# Nanobody replacements against a DM13 domain-containing protein

Target, a DM13 domain-containing protein from Endopterygota: MPVMQAAYFYVGTSKSPHIGTGSGAVKLRDERGSAAPLRRYRGEGVALALPEGTGLKDIRWLSVWCEEFAVNFGDVRIPPNVEHPRPVRVGALRGVHGVRSDPVVLVDSQTLLVPNFSYDGEAPGQFR

Starting nanobody (VHH): EVQLVESGGGLVQAGGSLRLSCVASGINISTDIMAWYRQPPGNERDWVATIVRGVTAYADSVKGRFTVSRDNAKNTLYLQMNSLEPEDTATYYCWDQKNKIWGQGTLVTVSS

Folding the sequences together gives this model.
């Protein structure tokens, strides 16, 4: 395989998911605290913590992002006015490469629950 | 000392029911993200259910059959398992994400 796909969880503050200038993008550690590329997921409950200094009140999106090809594998948009002390349900992840979930829950100011998260873990080695 | 202790496992016939308990000590789990996982013999540990406050989520394989709940007064997490199938045979573990603590597990065997 001439190309390795490295996909990660990202959040950001721009209107649409990207990791370039102005995105406010922050790479997240996975549910095990690892910074490694995402493994395969087969309908798993994944809870993600934002790093210190980043709060859900500022975040506009969550994405499974492939760095190698700068491709959004799937995302969900986060409403801008979430200030509730109770958990808030938002939309589900939707995308390609098997990326999907049930509706994401904003658990607190720095924690996301991504229920039934799936990702095929296979980066096609190419984009045509 | 911080502990999670599961109980309620055992041998049950297919179609039967069991309720698992996970008692927490040394920590208060009332607002934590809590989960059940299971490890079938010879396999990896699979996610089963998560509860955070009043929100629950389930793996597709157990939806409609299993219910996770919590009794904050008893600092205890529950998993009600109905319509059990042989494929549900596994060691079931309780997980507290905030503290990154697993219980020691309780074995459930579902006979056909």
């Amino acid at each position: 395989m001439p190309v390795m796909q490295a996909a990660y969880f990202y959040v950001g503050t721009s209107k649409s998911p990207h990791i370039g200038t102005g995105s406010g993008a922050v790479k997240l550690r996975d549910e095990r605290g690892s910074a490694a590329p995402l493994r395969r997921y087969r309908g798993e409950g994944v809870a993600l913590a934002l790093p210190e200094g980043t709060g859900l009140k500022d975040i506009r999106w969550l994405s499974v992002w492939c760095e190698e090809f700068a491709v959004n594998f799937g995302d969900v948009r986060i409403p801008p006015n979430v200030e509730h002390p109770r958990p808030v349900r938002v939309g589900a992840l939707r995308g390609v490469h098997g990326v999907r979930s049930d509706p994401v829950v904003l658990v607190d100011s720095q924690t996301l629950l991504v229920p039934n998260f799936s990702y095929d873990g296979e980066a096609p080695g190419q984009f045509r | 000392e911080v502990q999670l202790v599961e109980s309620g496992g055992g041998l049950v016939q297919a179609g039967g029911s069991l309720r698992l308990s996970c008692v927490a000590s040394g920590i208060n789990i009332s607002t934590d993200i809590m989960a059940w996982y299971r490890q079938p013999p010879g396999n990896e540990r699979d996610w089963v259910a998560t509860i955070v406050r009043g929100v629950t989520a389930y793996a597709d394989s157990v939806k409609g059959r299993f219910t996770v709940s919590r009794d904050n007064a008893k600092n205890t997490l529950y998993l009600q398992m109905n319509s059990l199938e042989p494929e549900d045979t596994a060691t079931y573990y309780c997980w507290d994400q905030k503290n990154k603590i697993w219980g020691q597990g309780t074995l459930v065997t579902v006979s056909s």

The target site combines hydrophobic strand residues (Ala47, Val105, Val107, Leu113), the Arg42–Gly45 stretch, and loop residues including Glu31, Arg32, Pro87, Asp102, Pro115 and Asn116. Numbering is sequential along each chain and follows no antibody scheme.

All structures are modeled, and every statement about binding is a prediction drawn from them, not a measurement. Each candidate is built on and compared with the incumbent, the best design so far. The first incumbent is the starting nanobody, which has no reliable placement on the target.

## Val55Asn

The first candidate exchanges a hydrophobic CDR2 valine, with no assignable contacts, for a polar amide. Predicted affinity falls. The pose remains uncertain, so contacts cannot explain the loss.

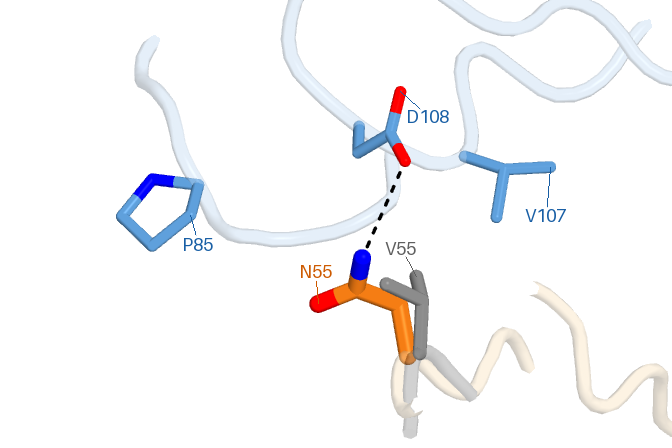
Val55Asn near target Pro85, Val107 and Asp108, with the old binder laid onto the new pose; the old side chain is gray, the new one orange and target residues blue. Dashes in these pictures mark polar contacts in a single prediction; a bond that most other predictions lack is treated as absent in the text.

## Thr50Tyr

Binder Thr50, also in CDR2 and without known partners, becomes a large aromatic residue. The candidate scores below the incumbent. It too lacks a dependable pose, leaving the cause open.

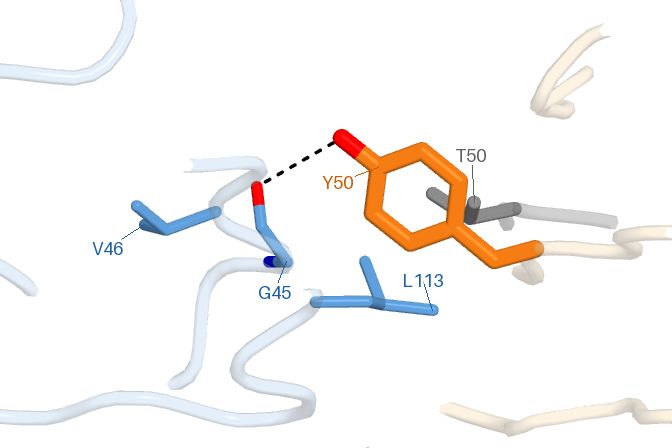
Thr50Tyr with target Gly45, Val46 and Leu113.

## Val52Phe

Phenylalanine adds hydrophobic bulk at CDR2 Val52, whose contacts are likewise undefined. The replacement is computed to be unfavorable. No trustworthy placement emerges to show why.

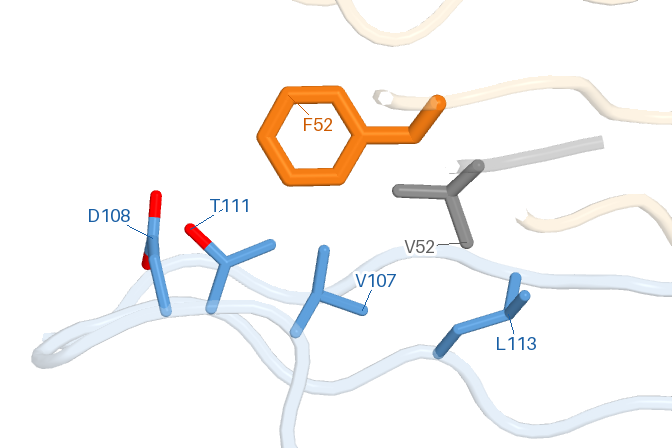
Val52Phe with target Val107, Asp108, Thr111 and Leu113.

## Arg53Met

This replacement keeps a long side chain at CDR2 Arg53, as yet unplaced, but removes its positive charge. It is expected to reduce affinity. The charge may matter, though two uncertain poses cannot establish that.

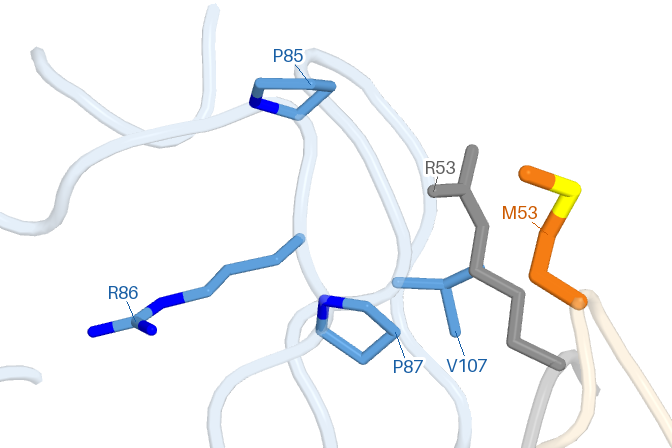
Arg53Met with target Pro85, Arg86, Pro87 and Val107.

## Ala59Phe

Ala59, late in CDR2 and with no established contacts, gains an aromatic ring. Predicted affinity rises, and the nanobody now adopts a credible pose. Phe59 only grazes target Gly43 and Asn116, which hardly explains the gain; it may act indirectly, by steadying neighboring binder residues. Ala59Phe is carried forward.

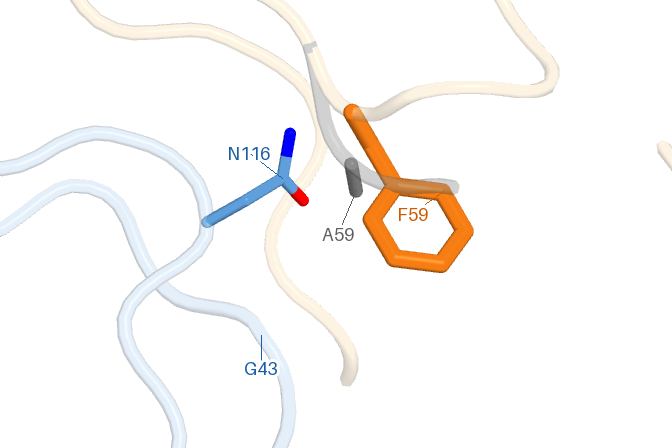
Ala59Phe with target Gly43 and Asn116.

## Val52Ile

In the new incumbent, binder Val52 rests against target Val107. Isoleucine keeps its branching and adds one carbon. The candidate scores far below the incumbent and cannot be placed with confidence. So large a penalty for so small an addition suggests a tight fit against the strand.

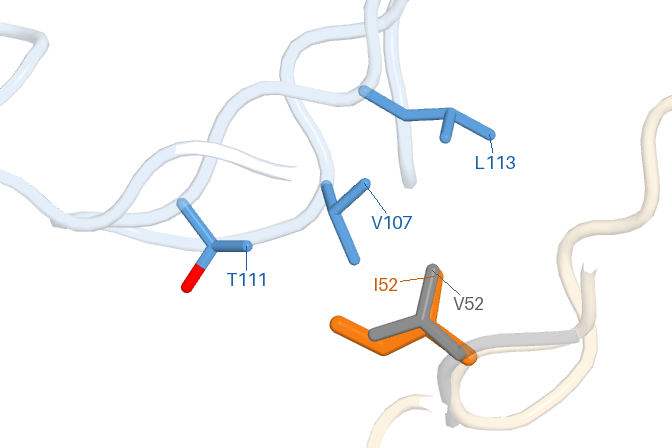
Val52Ile with target Val107, Thr111 and Leu113.

## Ile33Thr

CDR1 Ile33 lies against target Ala47, and threonine is a smaller, more polar substitute. The replacement is expected to enhance affinity. Thr33 keeps the Ala47 contact, while binder Val52 now also reaches target Leu113 and binder Tyr58 loses a backbone hydrogen bond to target Asn116. Less bulk may let CDR2 settle closer to the hydrophobic strands. This candidate becomes the incumbent.

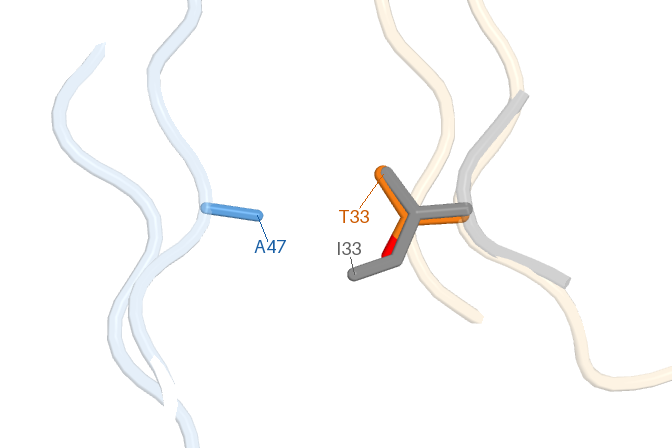
Ile33Thr with target Ala47.

## Ala57Trp

The methyl group of CDR2 Ala57 sits against target Pro115; tryptophan puts a double ring in its place. Predicted affinity falls sharply, and the pose becomes unreliable. A space that suits alanine probably cannot take an indole.

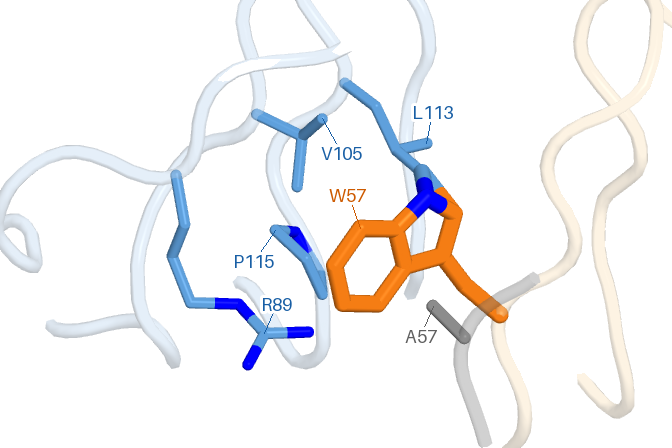
Ala57Trp with target Arg89, Val105, Leu113 and Pro115.

## Val55Tyr

Binder Val55 nestles among target Pro87, Val105 and Val107. Replacing it with tyrosine is computed to be strongly unfavorable. The model no longer settles on a placement, plausibly because a long ring with a polar tip fits poorly in this nonpolar patch.

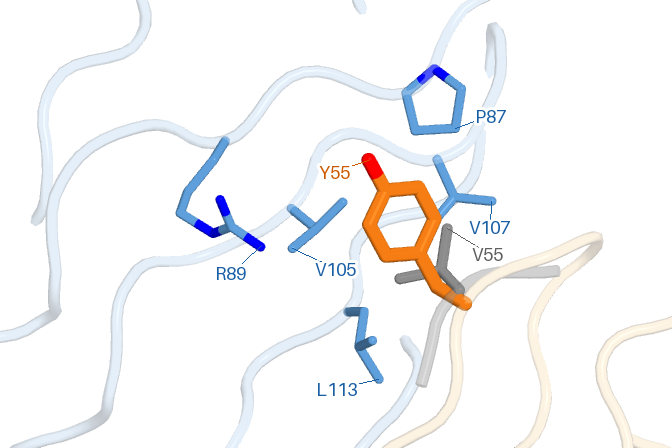
Val55Tyr with target Pro87, Arg89, Val105, Val107 and Leu113.

## Lys100Gln

CDR3 Lys100 donates a hydrogen bond to the backbone of target Arg32. Glutamine can also form hydrogen bonds but carries no charge. The candidate scores above the incumbent. Gln100 bonds to the backbone of target Glu31 and lies along Arg32, and binder Tyr58 recovers its backbone bond to Asn116. A neutral amide probably approaches the positive arginine more easily than lysine does. Lys100Gln joins Ala59Phe and Ile33Thr in the incumbent.

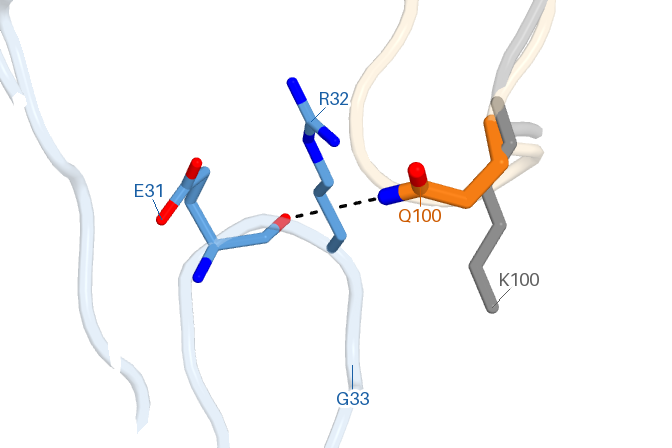
Lys100Gln with target Glu31, Arg32 and Gly33.

## Val52Tyr

Binder Val52, in contact with both target Val107 and Leu113, is replaced by tyrosine. This is expected to hurt binding badly. No convincing pose survives, in keeping with the idea that this position has no spare room.

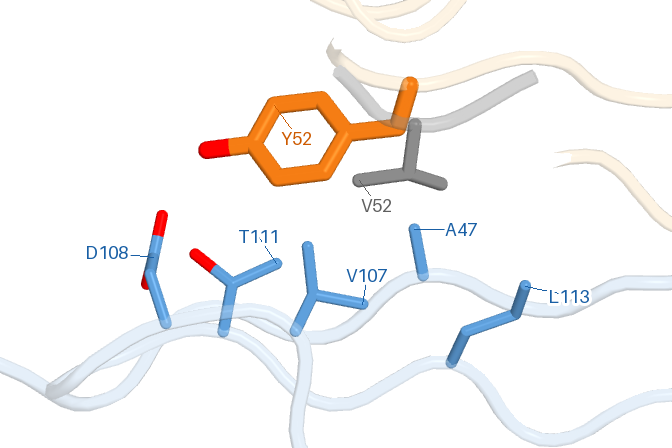
Val52Tyr, with the variant laid onto the earlier design's pose, near target Ala47, Val107, Asp108, Thr111 and Leu113.

## Tyr58Phe

CDR2 Tyr58 bonds to target Asn116 through its backbone, and phenylalanine removes only the side-chain hydroxyl. Predicted affinity is essentially unchanged. The backbone bond drops out, Phe58 brushes target Asp102, and binder Thr50 closes onto target Leu113. The hydroxyl appears dispensable, and the new packing may offset the lost bond. The incumbent keeps Tyr58.

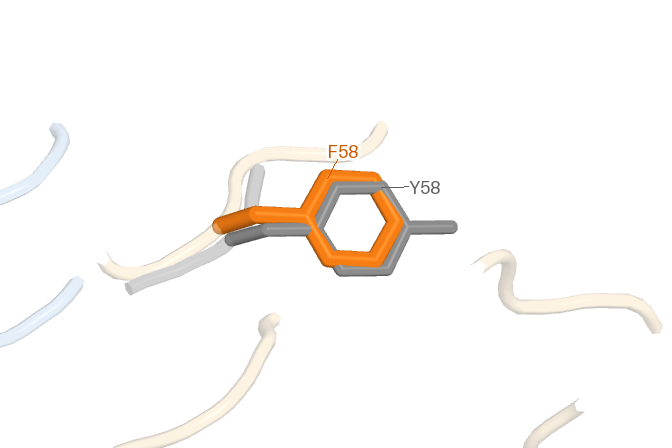
Tyr58Phe, with no target residue close enough to be drawn.

## Val52Leu

Leucine lengthens binder Val52, still seated against target Val107 and Leu113, and moves its branch point outward. Predicted affinity falls steeply. Leu52 keeps Val107 but loses Leu113, and the bond from binder Tyr58 to Asn116 breaks. Binder Thr33 regains contact with target Ala47, which has lapsed in the incumbent. The longer side chain seems to shift the interface. Every substitute tried here is larger than valine, and each is predicted to hurt.

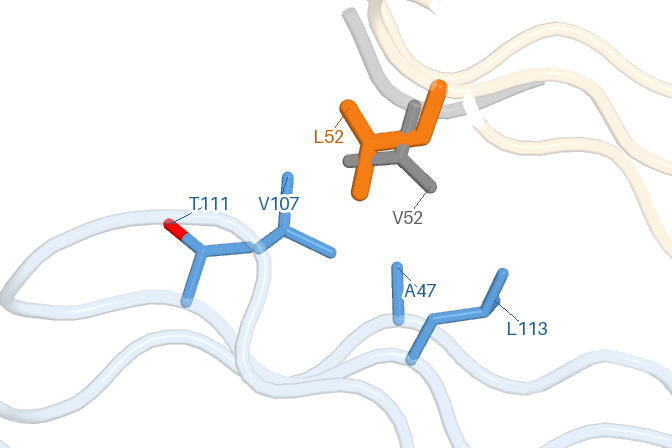
Val52Leu with target Ala47, Val107, Thr111 and Leu113.

## Thr50His

Binder Thr50 makes only glancing contact with target Gly45 and Leu113. With histidine in its place, the candidate scores about level with the incumbent. His50 presses more fully against both residues, but the cost of partly burying a polar ring may cancel the benefit. Thr50 stays.

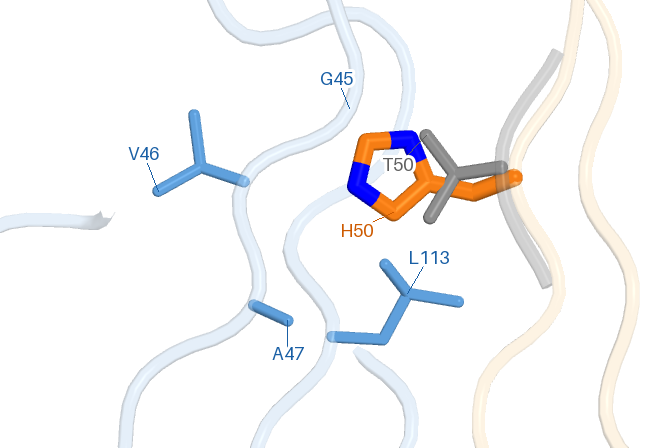
Thr50His with target Gly45, Val46, Ala47 and Leu113.

## Thr50Ile

The same threonine, lightly touching target Gly45 and Leu113, now becomes the nonpolar, branched isoleucine. The replacement is expected to reduce affinity greatly, and the pose is no longer dependable. Size alone is a poor explanation, since histidine is tolerated. Shape or polarity may matter, but the contacts do not settle it.

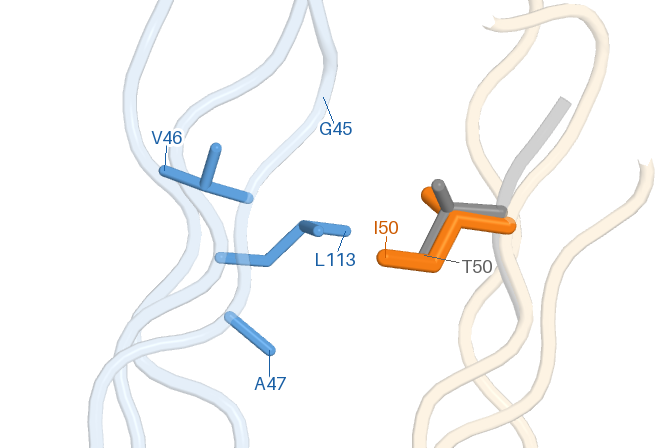
Thr50Ile with target Gly45, Val46, Ala47 and Leu113.

## Ala57Gly

Glycine removes the methyl group that binder Ala57 holds against target Pro115. This is computed to be unfavorable. Gly57 only skims target Leu113 and Pro115, so lost packing, and perhaps a looser backbone, are the likely costs. Alanine is thus predicted to do better than both a smaller and a much larger residue.

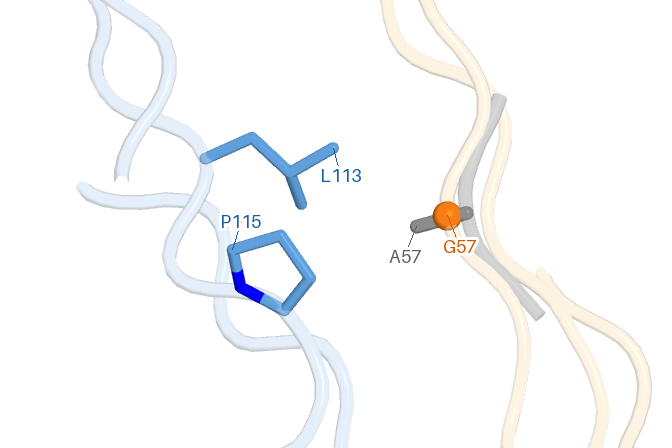
Ala57Gly with target Leu113 and Pro115.

## Val55Leu

Leucine keeps the hydrophobic character of binder Val55, which meets target Pro87, Val105 and Val107, but changes its reach. The candidate scores well below the incumbent. Leu55 retains Pro87 and Val107 and loses Val105. Together with the asparagine and tyrosine results, this suggests that the patch favors valine's compact, nonpolar shape.

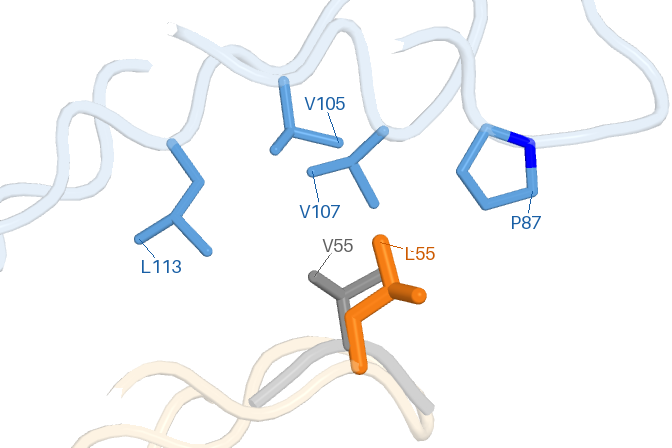
Val55Leu with target Pro87, Val105, Val107 and Leu113.

## The Ile33Thr/Ala59Phe/Lys100Gln design

The best design overall carries these three replacements. It scores far above the starting nanobody, and its predicted interface is moderately confident.

Final sequence: EVQLVESGGGLVQAGGSLRLSCVASGINISTDTMAWYRQPPGNERDWVATIVRGVTAYFDSVKGRFTVSRDNAKNTLYLQMNSLEPEDTATYYCWDQKNQIWGQGTLVTVSS

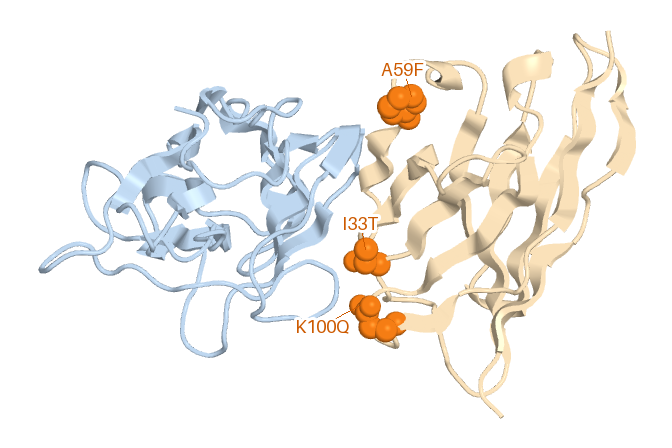
The whole final complex, with the target pale blue, the binder pale orange and the side chains that differ from the start as orange spheres.

## What this target wants from a binder

The predictions favor small, closely fitted hydrophobic side chains in CDR2. Binder Val52 covers target Val107 and Leu113, Val55 meets Pro87, Val105 and Val107, and Ala57 rests on Pro115. Beside them, binder Arg53 lies against Val107 and forms a salt bridge with target Asp108, a plausible reason to keep its charge.

At the target's Glu31–Arg32 loop, the models favor neutral hydrogen-bonding groups in CDR3. Binder Gln100 bonds to the Glu31 backbone and contacts Arg32, Gln97 bonds to the backbones of Glu31 and Ala47, and both Gln97 and Trp95 lean against Glu31.

The framework supplies much of the remaining modeled interface, although no candidate tests it. Binder Glu44 and Asp46 pair with target Arg42, binder Tyr37 hydrogen-bonds to target Glu44, and binder Trp47 covers target Gly43, Glu44, Gly45 and Asn116. Binder Lys63 pairs with target Asp102. Binder Asp60 and the Tyr58 backbone bond to Asn116, though Asp60 also sits near the like-charged Asp102, a possible weak point.

Threonine at binder position 33 and phenylalanine at 59 are favored, perhaps indirectly, as neither is among the main final contacts. Position 50 accepts threonine or histidine, and position 58 tyrosine or phenylalanine. The predictions argue against enlarging Val52 or Val55 even by one carbon, and against asparagine at 55, methionine at 53, tryptophan or glycine at 57, and isoleucine or tyrosine at 50. The evidence on Val55Asn, Arg53Met and Thr50Tyr is weaker, because it comes from designs without a reliable pose.